The target is a DUF6883 domain-containing protein from Cytophagales.

Target sequence: MPGRENAIVEDSKIAGYLLNLQHPDGRSKAGFFLRAGFGLGQAEEFRELLLRQAMWHQVSKTEQTKFGTKYIIDGIVETPHHFSFNLRTVWMLGADSEQPKLVTAYPLTP

Starting binder: MELSEELKQQIGAFHVDAMLRGEPAAIRLLDEFLAYLPRMQREGGTVEQVERFFDRIMARYRALQ

A model of the two together, with the target as the first chain:
């Protein structure tokens, strides 16, 4: 993924979506990540997990959109509680940006 | 304690499967196991104790259907 070393995860994506049990589209993901040990008090550990996953794994799929290029990265991650799962992260590199931004993340079935 | 890579992946697979299944009995078994791990780490538990407990949880999980 171009610019992966400069990739960002916005605070609103973490607190407002991925760890937000009240978000209509994100709450099943939030339930999973909460049970993986990432409550709102672990937001920085969660950001680091997402960034490390994108740093160390190859792009699985690329999609062109009118807003830029979407990159899908699949890879095994380990939680602070010493278990692991295959995580998908989805990133957008906007046509006018050099920093990919996280769109979403969720586990993949084994 | 140092869990094997295989055990870590089996626990992760259980986590994913239980959340996708989503029914209350599956979630209760998941929550029971996830509460057990940090307790064993604090109390100096062994890998073998974790493996035996996981095996019991998985037996109960498979029996749900």

Every structure and every change in binding described here comes from a computer's assessment of predicted interfaces, with nothing measured.

## Q41F

We begin with Q41F, in the binder's second helix, and it ranks better than the starting design. The glutamine only grazes the target's H82, whereas phenylalanine rests against it. A broad aromatic ring plausibly makes a better partner for histidine. Binder V16 loses touch with target P110, but this mutant becomes our incumbent, the design to beat.

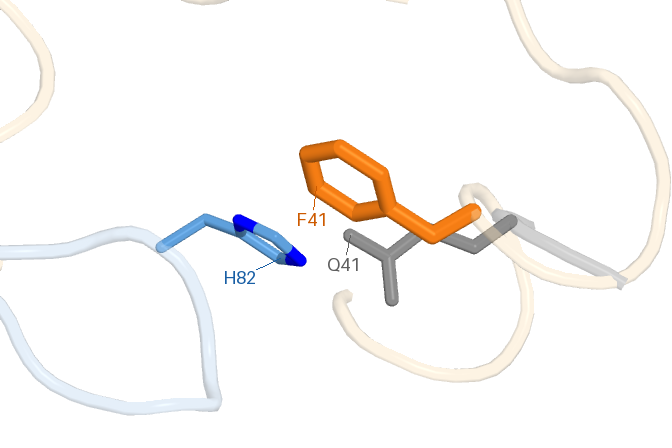
Q41F beside target H82, with the old side chain in gray, the new one in orange and target residues in blue. Only one of the repeated predictions is pictured each time, with dashes for its possible hydrogen bonds; the discussion ignores those that don't recur across predictions.

## H15L

With H15L, in helix 1, computed binding goes down. Leucine meets the same target residues as histidine: F32, R35, A36 and F83. Next door, binder V16 trades target T109 for P110. These small shifts offer no clear explanation, and the incumbent stays.

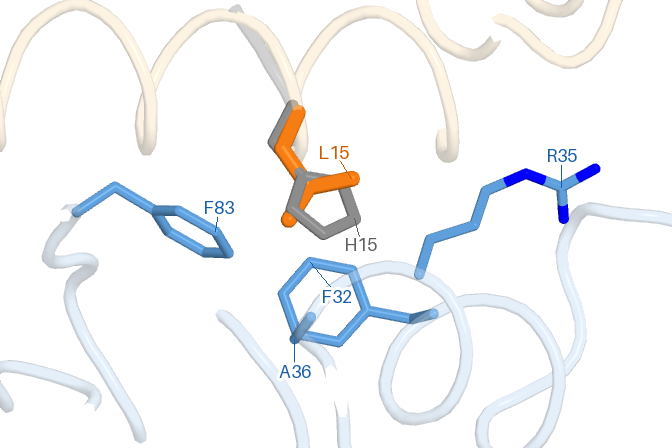
H15L among target F32, R35, A36 and F83.

## E5P

E5P leaves the ranking about where it was. The binder's glutamate, early in helix 1, lies near the target's E78, another negative charge, while proline makes no lasting contact. Removing that apparent repulsion brings no predicted benefit, so we keep E5.

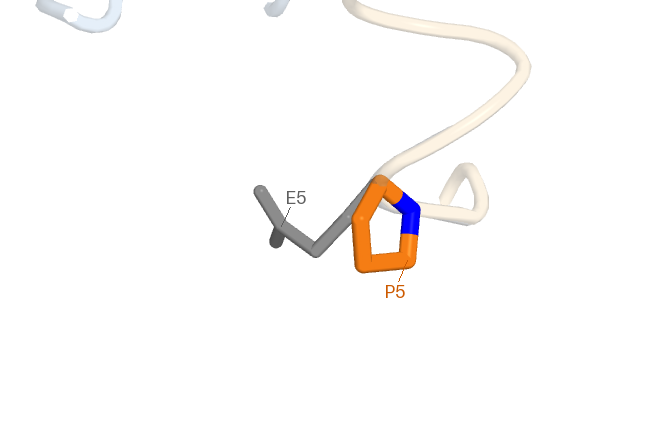
E5P, with no target residue near enough to be drawn.

## L34M

The modelled interface deteriorates sharply with L34M. From helix 2, leucine lies against the target's R35 and F83; with methionine, the binder can no longer be placed reliably. Perhaps this spot needs a compact, branched side chain more than a long, flexible one. Leucine stays.

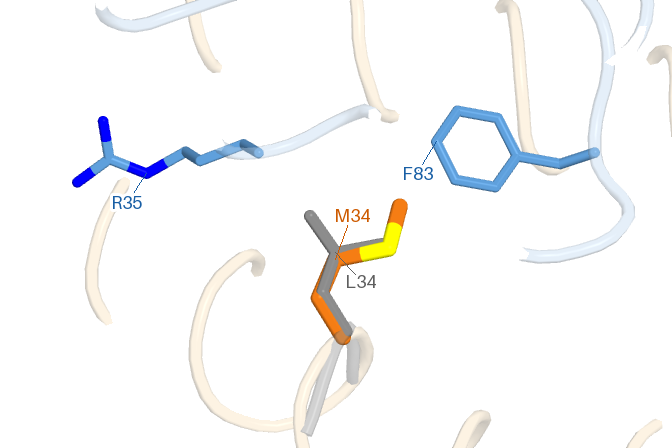
L34M near target R35 and F83, with the mutant laid onto the earlier design's pose.

## H15L/A26E

The double mutant H15L/A26E comes out ahead in the prediction. Binder L15 again keeps histidine's four partners, and position 26, in helix 2, has no persistent target contact as either alanine or glutamate. Since H15L alone ranks worse on the same background, A26E appears to supply the gain, though the contacts cannot tell us how. Both swaps enter the incumbent.

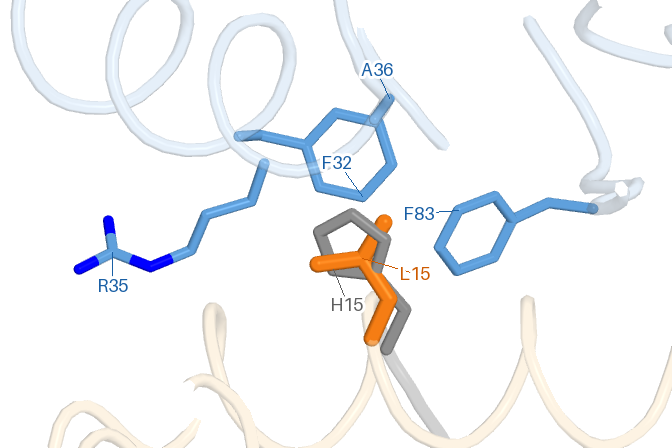
The H15L swap of this pair, with target F32, R35, A36 and F83.

## M19T/L34Q

M19T/L34Q is computed to be unfavorable. In helix 1, methionine spans the target's G31, F32 and R35, while the shorter threonine reaches only F32. Glutamine at binder position 34 hydrogen-bonds to the side chain and backbone of R35, but gives up leucine's packing against R35 and F83.

Elsewhere, binder L15 loses F32, R35 and A36, while binder V16 and L30 pick up target F85 and R35, respectively. The new hydrogen bonds may not repay the lost nonpolar contact, but we cannot separate the two swaps. Neither is kept.

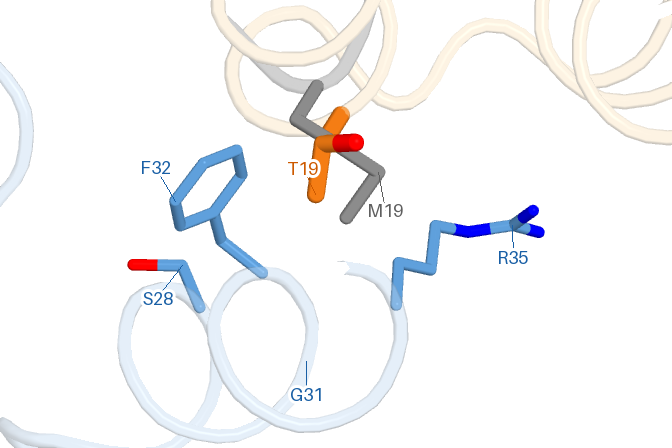
The M19T swap of this pair, with target S28, G31, F32 and R35.

## F41L

F41L ranks far worse than the incumbent. Leucine still touches the target's H82, and binder V16 loses target T109. Simply reaching H82 seems insufficient, and the flat ring may be what counts. We hold on to phenylalanine.

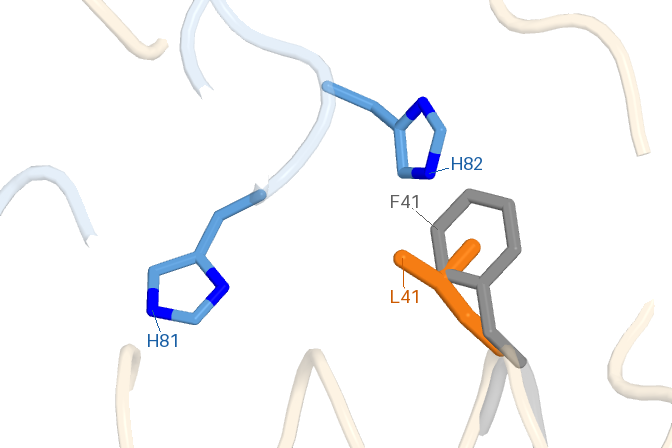
F41L next to target H81 and H82.

## F53E

Computed binding goes up with F53E, in helix 3. Neither side chain engages the target in any sustained way, so the contacts leave this unexplained. An effect on the binder's own fold or overall charge is conceivable. E53 joins the incumbent.

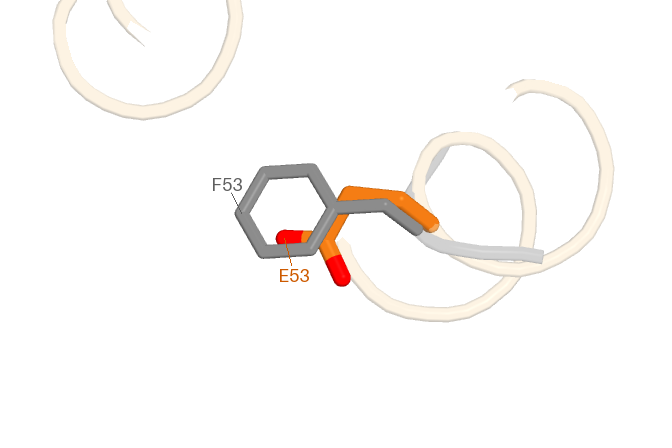
F53E, too far from the target for any of its residues to appear.

## L15V/L20A

The modelled interface improves with L15V/L20A, both in helix 1. Valine keeps the target's two aromatic residues, F32 and F83, and lets go of R35 and A36. Alanine drops the faint contact that binder L20 has with target T109. Meanwhile, binder L37 settles against target H82.

Smaller side chains may let the helices seat more comfortably, although neither swap can claim the credit alone. We carry both forward.

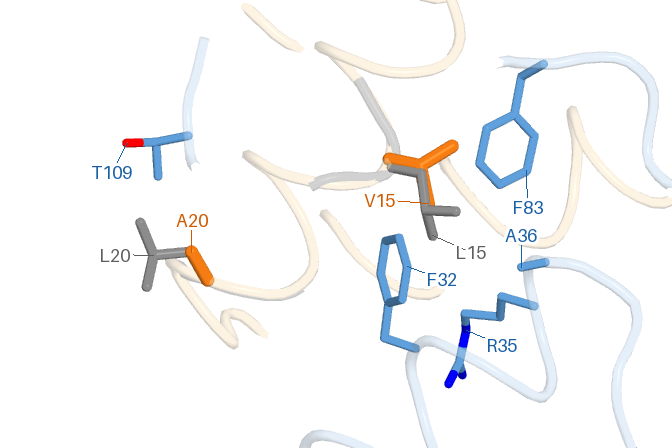
L15V and L20A, with target F32, R35, A36, F83 and T109.

## L37M

L37M, in helix 2, makes no real difference to computed binding. Leucine sits against the target's H82, while methionine just brushes H81 and H82. This position seems to tolerate a looser fit, and the incumbent is unchanged.

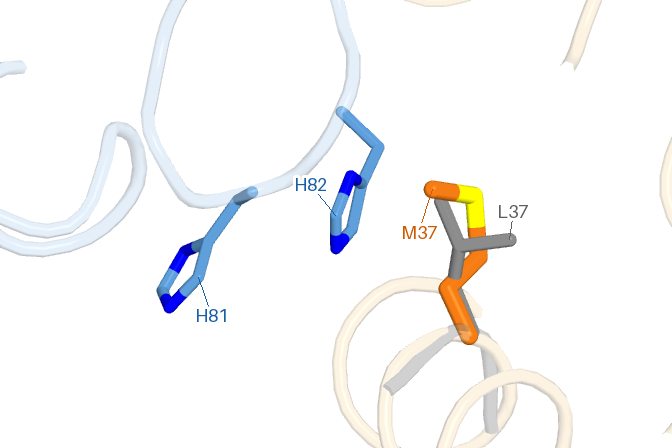
L37M alongside target H81 and H82.

## D31N

D31N comes out behind in the prediction. The binder's aspartate, in helix 2, forms a salt bridge with the target's R35. Asparagine is nearly the same shape and still hydrogen-bonds to that arginine, but it is neutral. That points to the charge as the useful feature, and D31 remains.

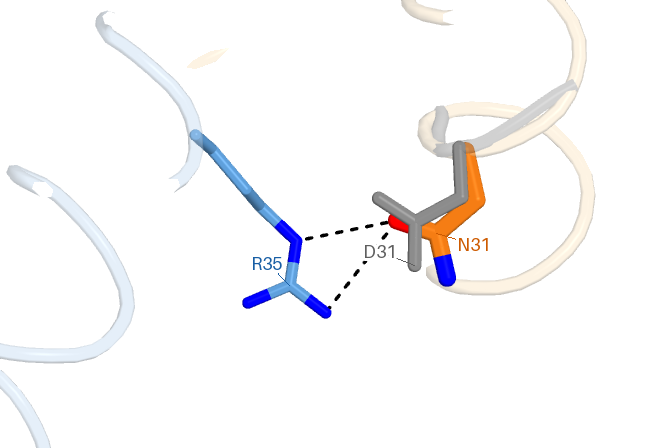
D31N facing target R35.

## I11V

With I11V, in helix 1, the modelled interface holds about level. Isoleucine and valine both lean on the target's F83, so the extra carbon appears dispensable. With nothing gained, we retain isoleucine.

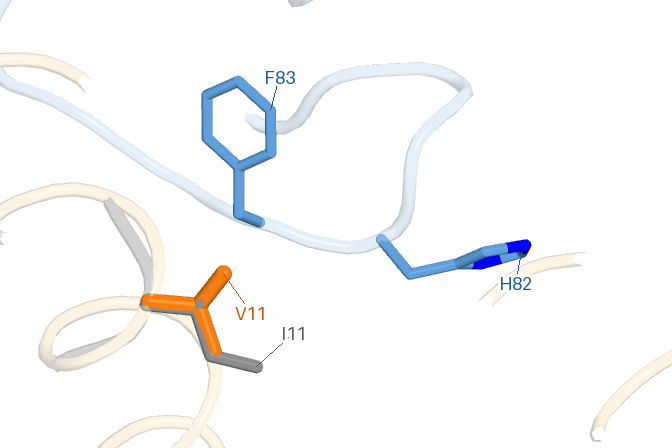
I11V close to target H82 and F83.

## D31S

Computed binding falls steeply with D31S. Where aspartate pairs with the target's R35, the serine mutant yields no trustworthy arrangement of the complex. Serine is neutral like asparagine and also shorter, so it may lack both the charge and the reach to hold the arginine. The swap is dropped.

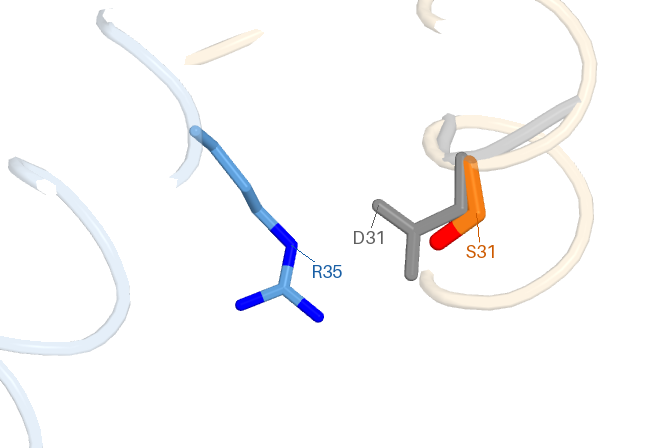
D31S and target R35, with the mutant superimposed on the earlier design's pose.

## I27F

I27F, in helix 2, ranks worse. Isoleucine makes glancing contact with the target's R35, and the larger phenylalanine finds no regular partner, although binder L30 now meets R35. The ring adds bulk without a contact of its own, but the reason for the decline is unclear. I27 stays.

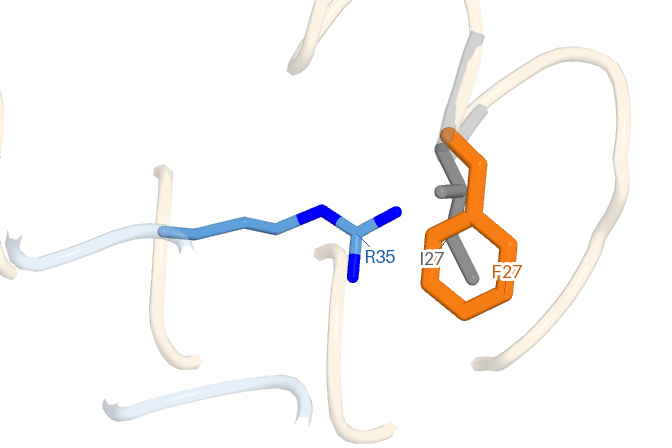
I27F in the vicinity of target R35.

## I11A/G12V

The pair I11A/G12V, in helix 1, is computed to be strongly unfavorable. In the incumbent, I11 rests on the target's F83, and G12 skims F83 and S84. The mutant has no dependable binding position. Alanine may be too small to cover F83, or valine may crowd the space that glycine leaves open; either or both could be responsible. We take neither.

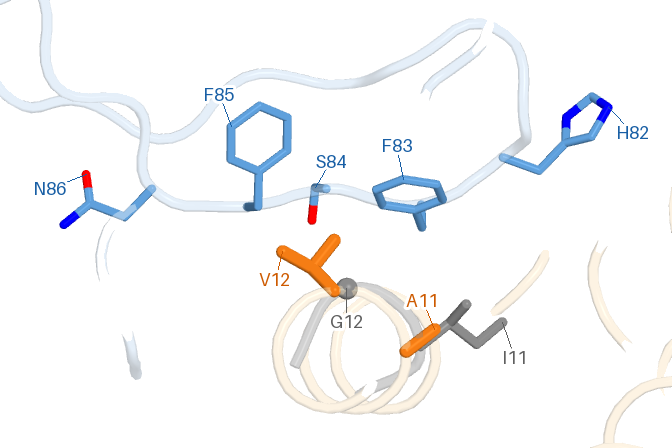
I11A and G12V by target H82, F83, S84, F85 and N86, with the mutant laid onto the earlier design's pose.

## K8H

K8H, in helix 1, comes out far behind in the prediction. Histidine preserves lysine's contacts with the target's H82 and F83, and the backbone hydrogen bond to S84. What disappears is the salt bridge to target E78, probably because histidine is shorter and mostly uncharged. Binder V16 gains target F85 and binder E5 no longer sits near E78, but these shifts do not make up the loss. We keep lysine.

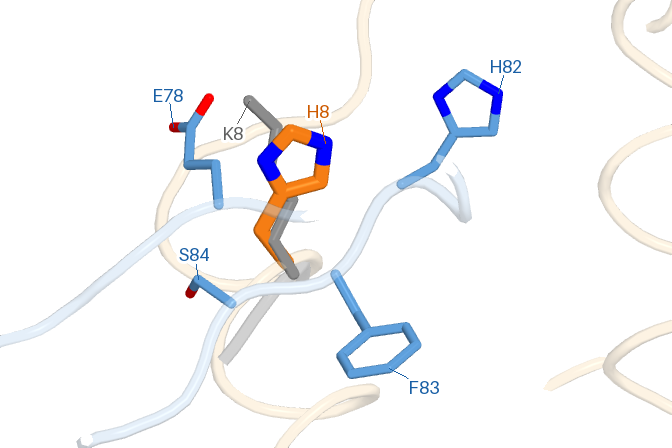
K8H with target E78, H82, F83 and S84.

## F41L, on a different background

Now that the incumbent carries V15, A20 and E53, F41L again ranks worse, though less dramatically. Leucine maintains contact with the target's H82, but binder L37 loses its own contact with that histidine. Two backgrounds thus favor the aromatic ring, and F41 stays.

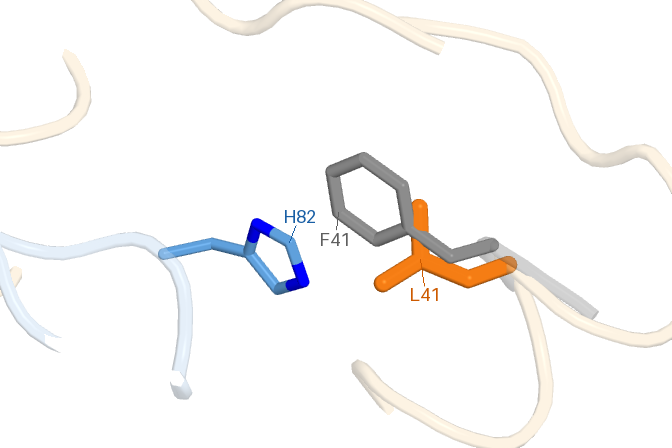
F41L against target H82.

## L34I

L34I ranks about even with the incumbent. Isoleucine keeps the target's F83 but releases R35, which binder L30 picks up, and binder P38 gains target H81. Unlike methionine, this branched isomer is tolerated, consistent with a preference for compact hydrophobic shapes. L34 is retained.

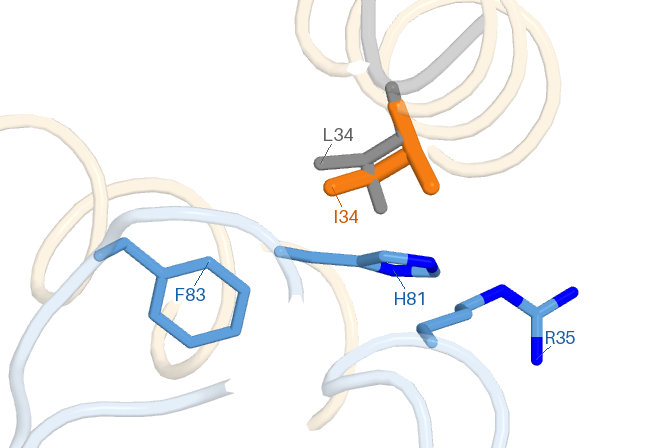
L34I amid target R35, H81 and F83.

## What the target wants from a binder

The best design overall is the one reached with L15V/L20A. It carries H15V/L20A/A26E/Q41F/F53E relative to the start, ranks far better, and has a confidently predicted interface.

Final binder: MELSEELKQQIGAFVVDAMARGEPAEIRLLDEFLAYLPRMFREGGTVEQVEREFDRIMARYRALQ

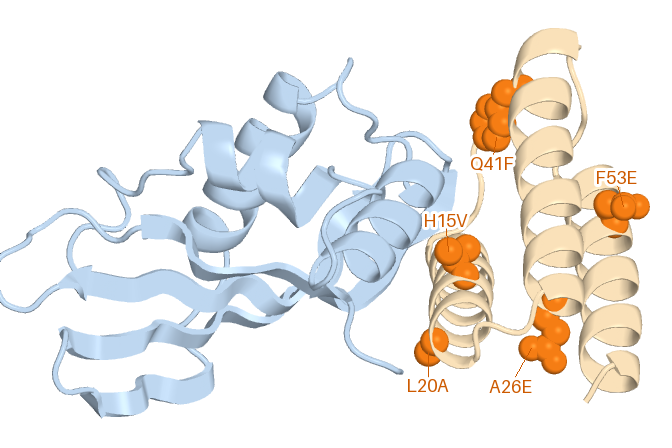
The final complex, with the target in pale blue, the binder in pale orange and the side chains that differ from the start as orange spheres.

The predictions favor two salt bridges: binder K8 to target E78, and binder D31 to target R35. Keep the long positive side chain at 8 and the negative one at 31, since hydrogen bonding alone does not replace the latter.

Around the target's F32 and F83, they favor modest hydrophobic side chains: isoleucine or valine at binder position 11, valine at 15 (tested only with A20), and leucine or isoleucine at 34. Binder V16 covers target F32, P107 and T109, A13 meets P110, and M19 spans G31, F32 and R35, though none of these three is tested on its own. At target H82, the preference is for phenylalanine at binder position 41, with leucine or methionine at 37. Glutamates at binder positions 26 and 53 are also favored, for reasons the contacts do not reveal.

The predictions argue against neutralizing either salt bridge, replacing the ring at 41 with leucine, and putting methionine at 34 or phenylalanine at 27. They also disfavor the polar pair M19T/L34Q, and shrinking I11 to alanine while filling the space at G12.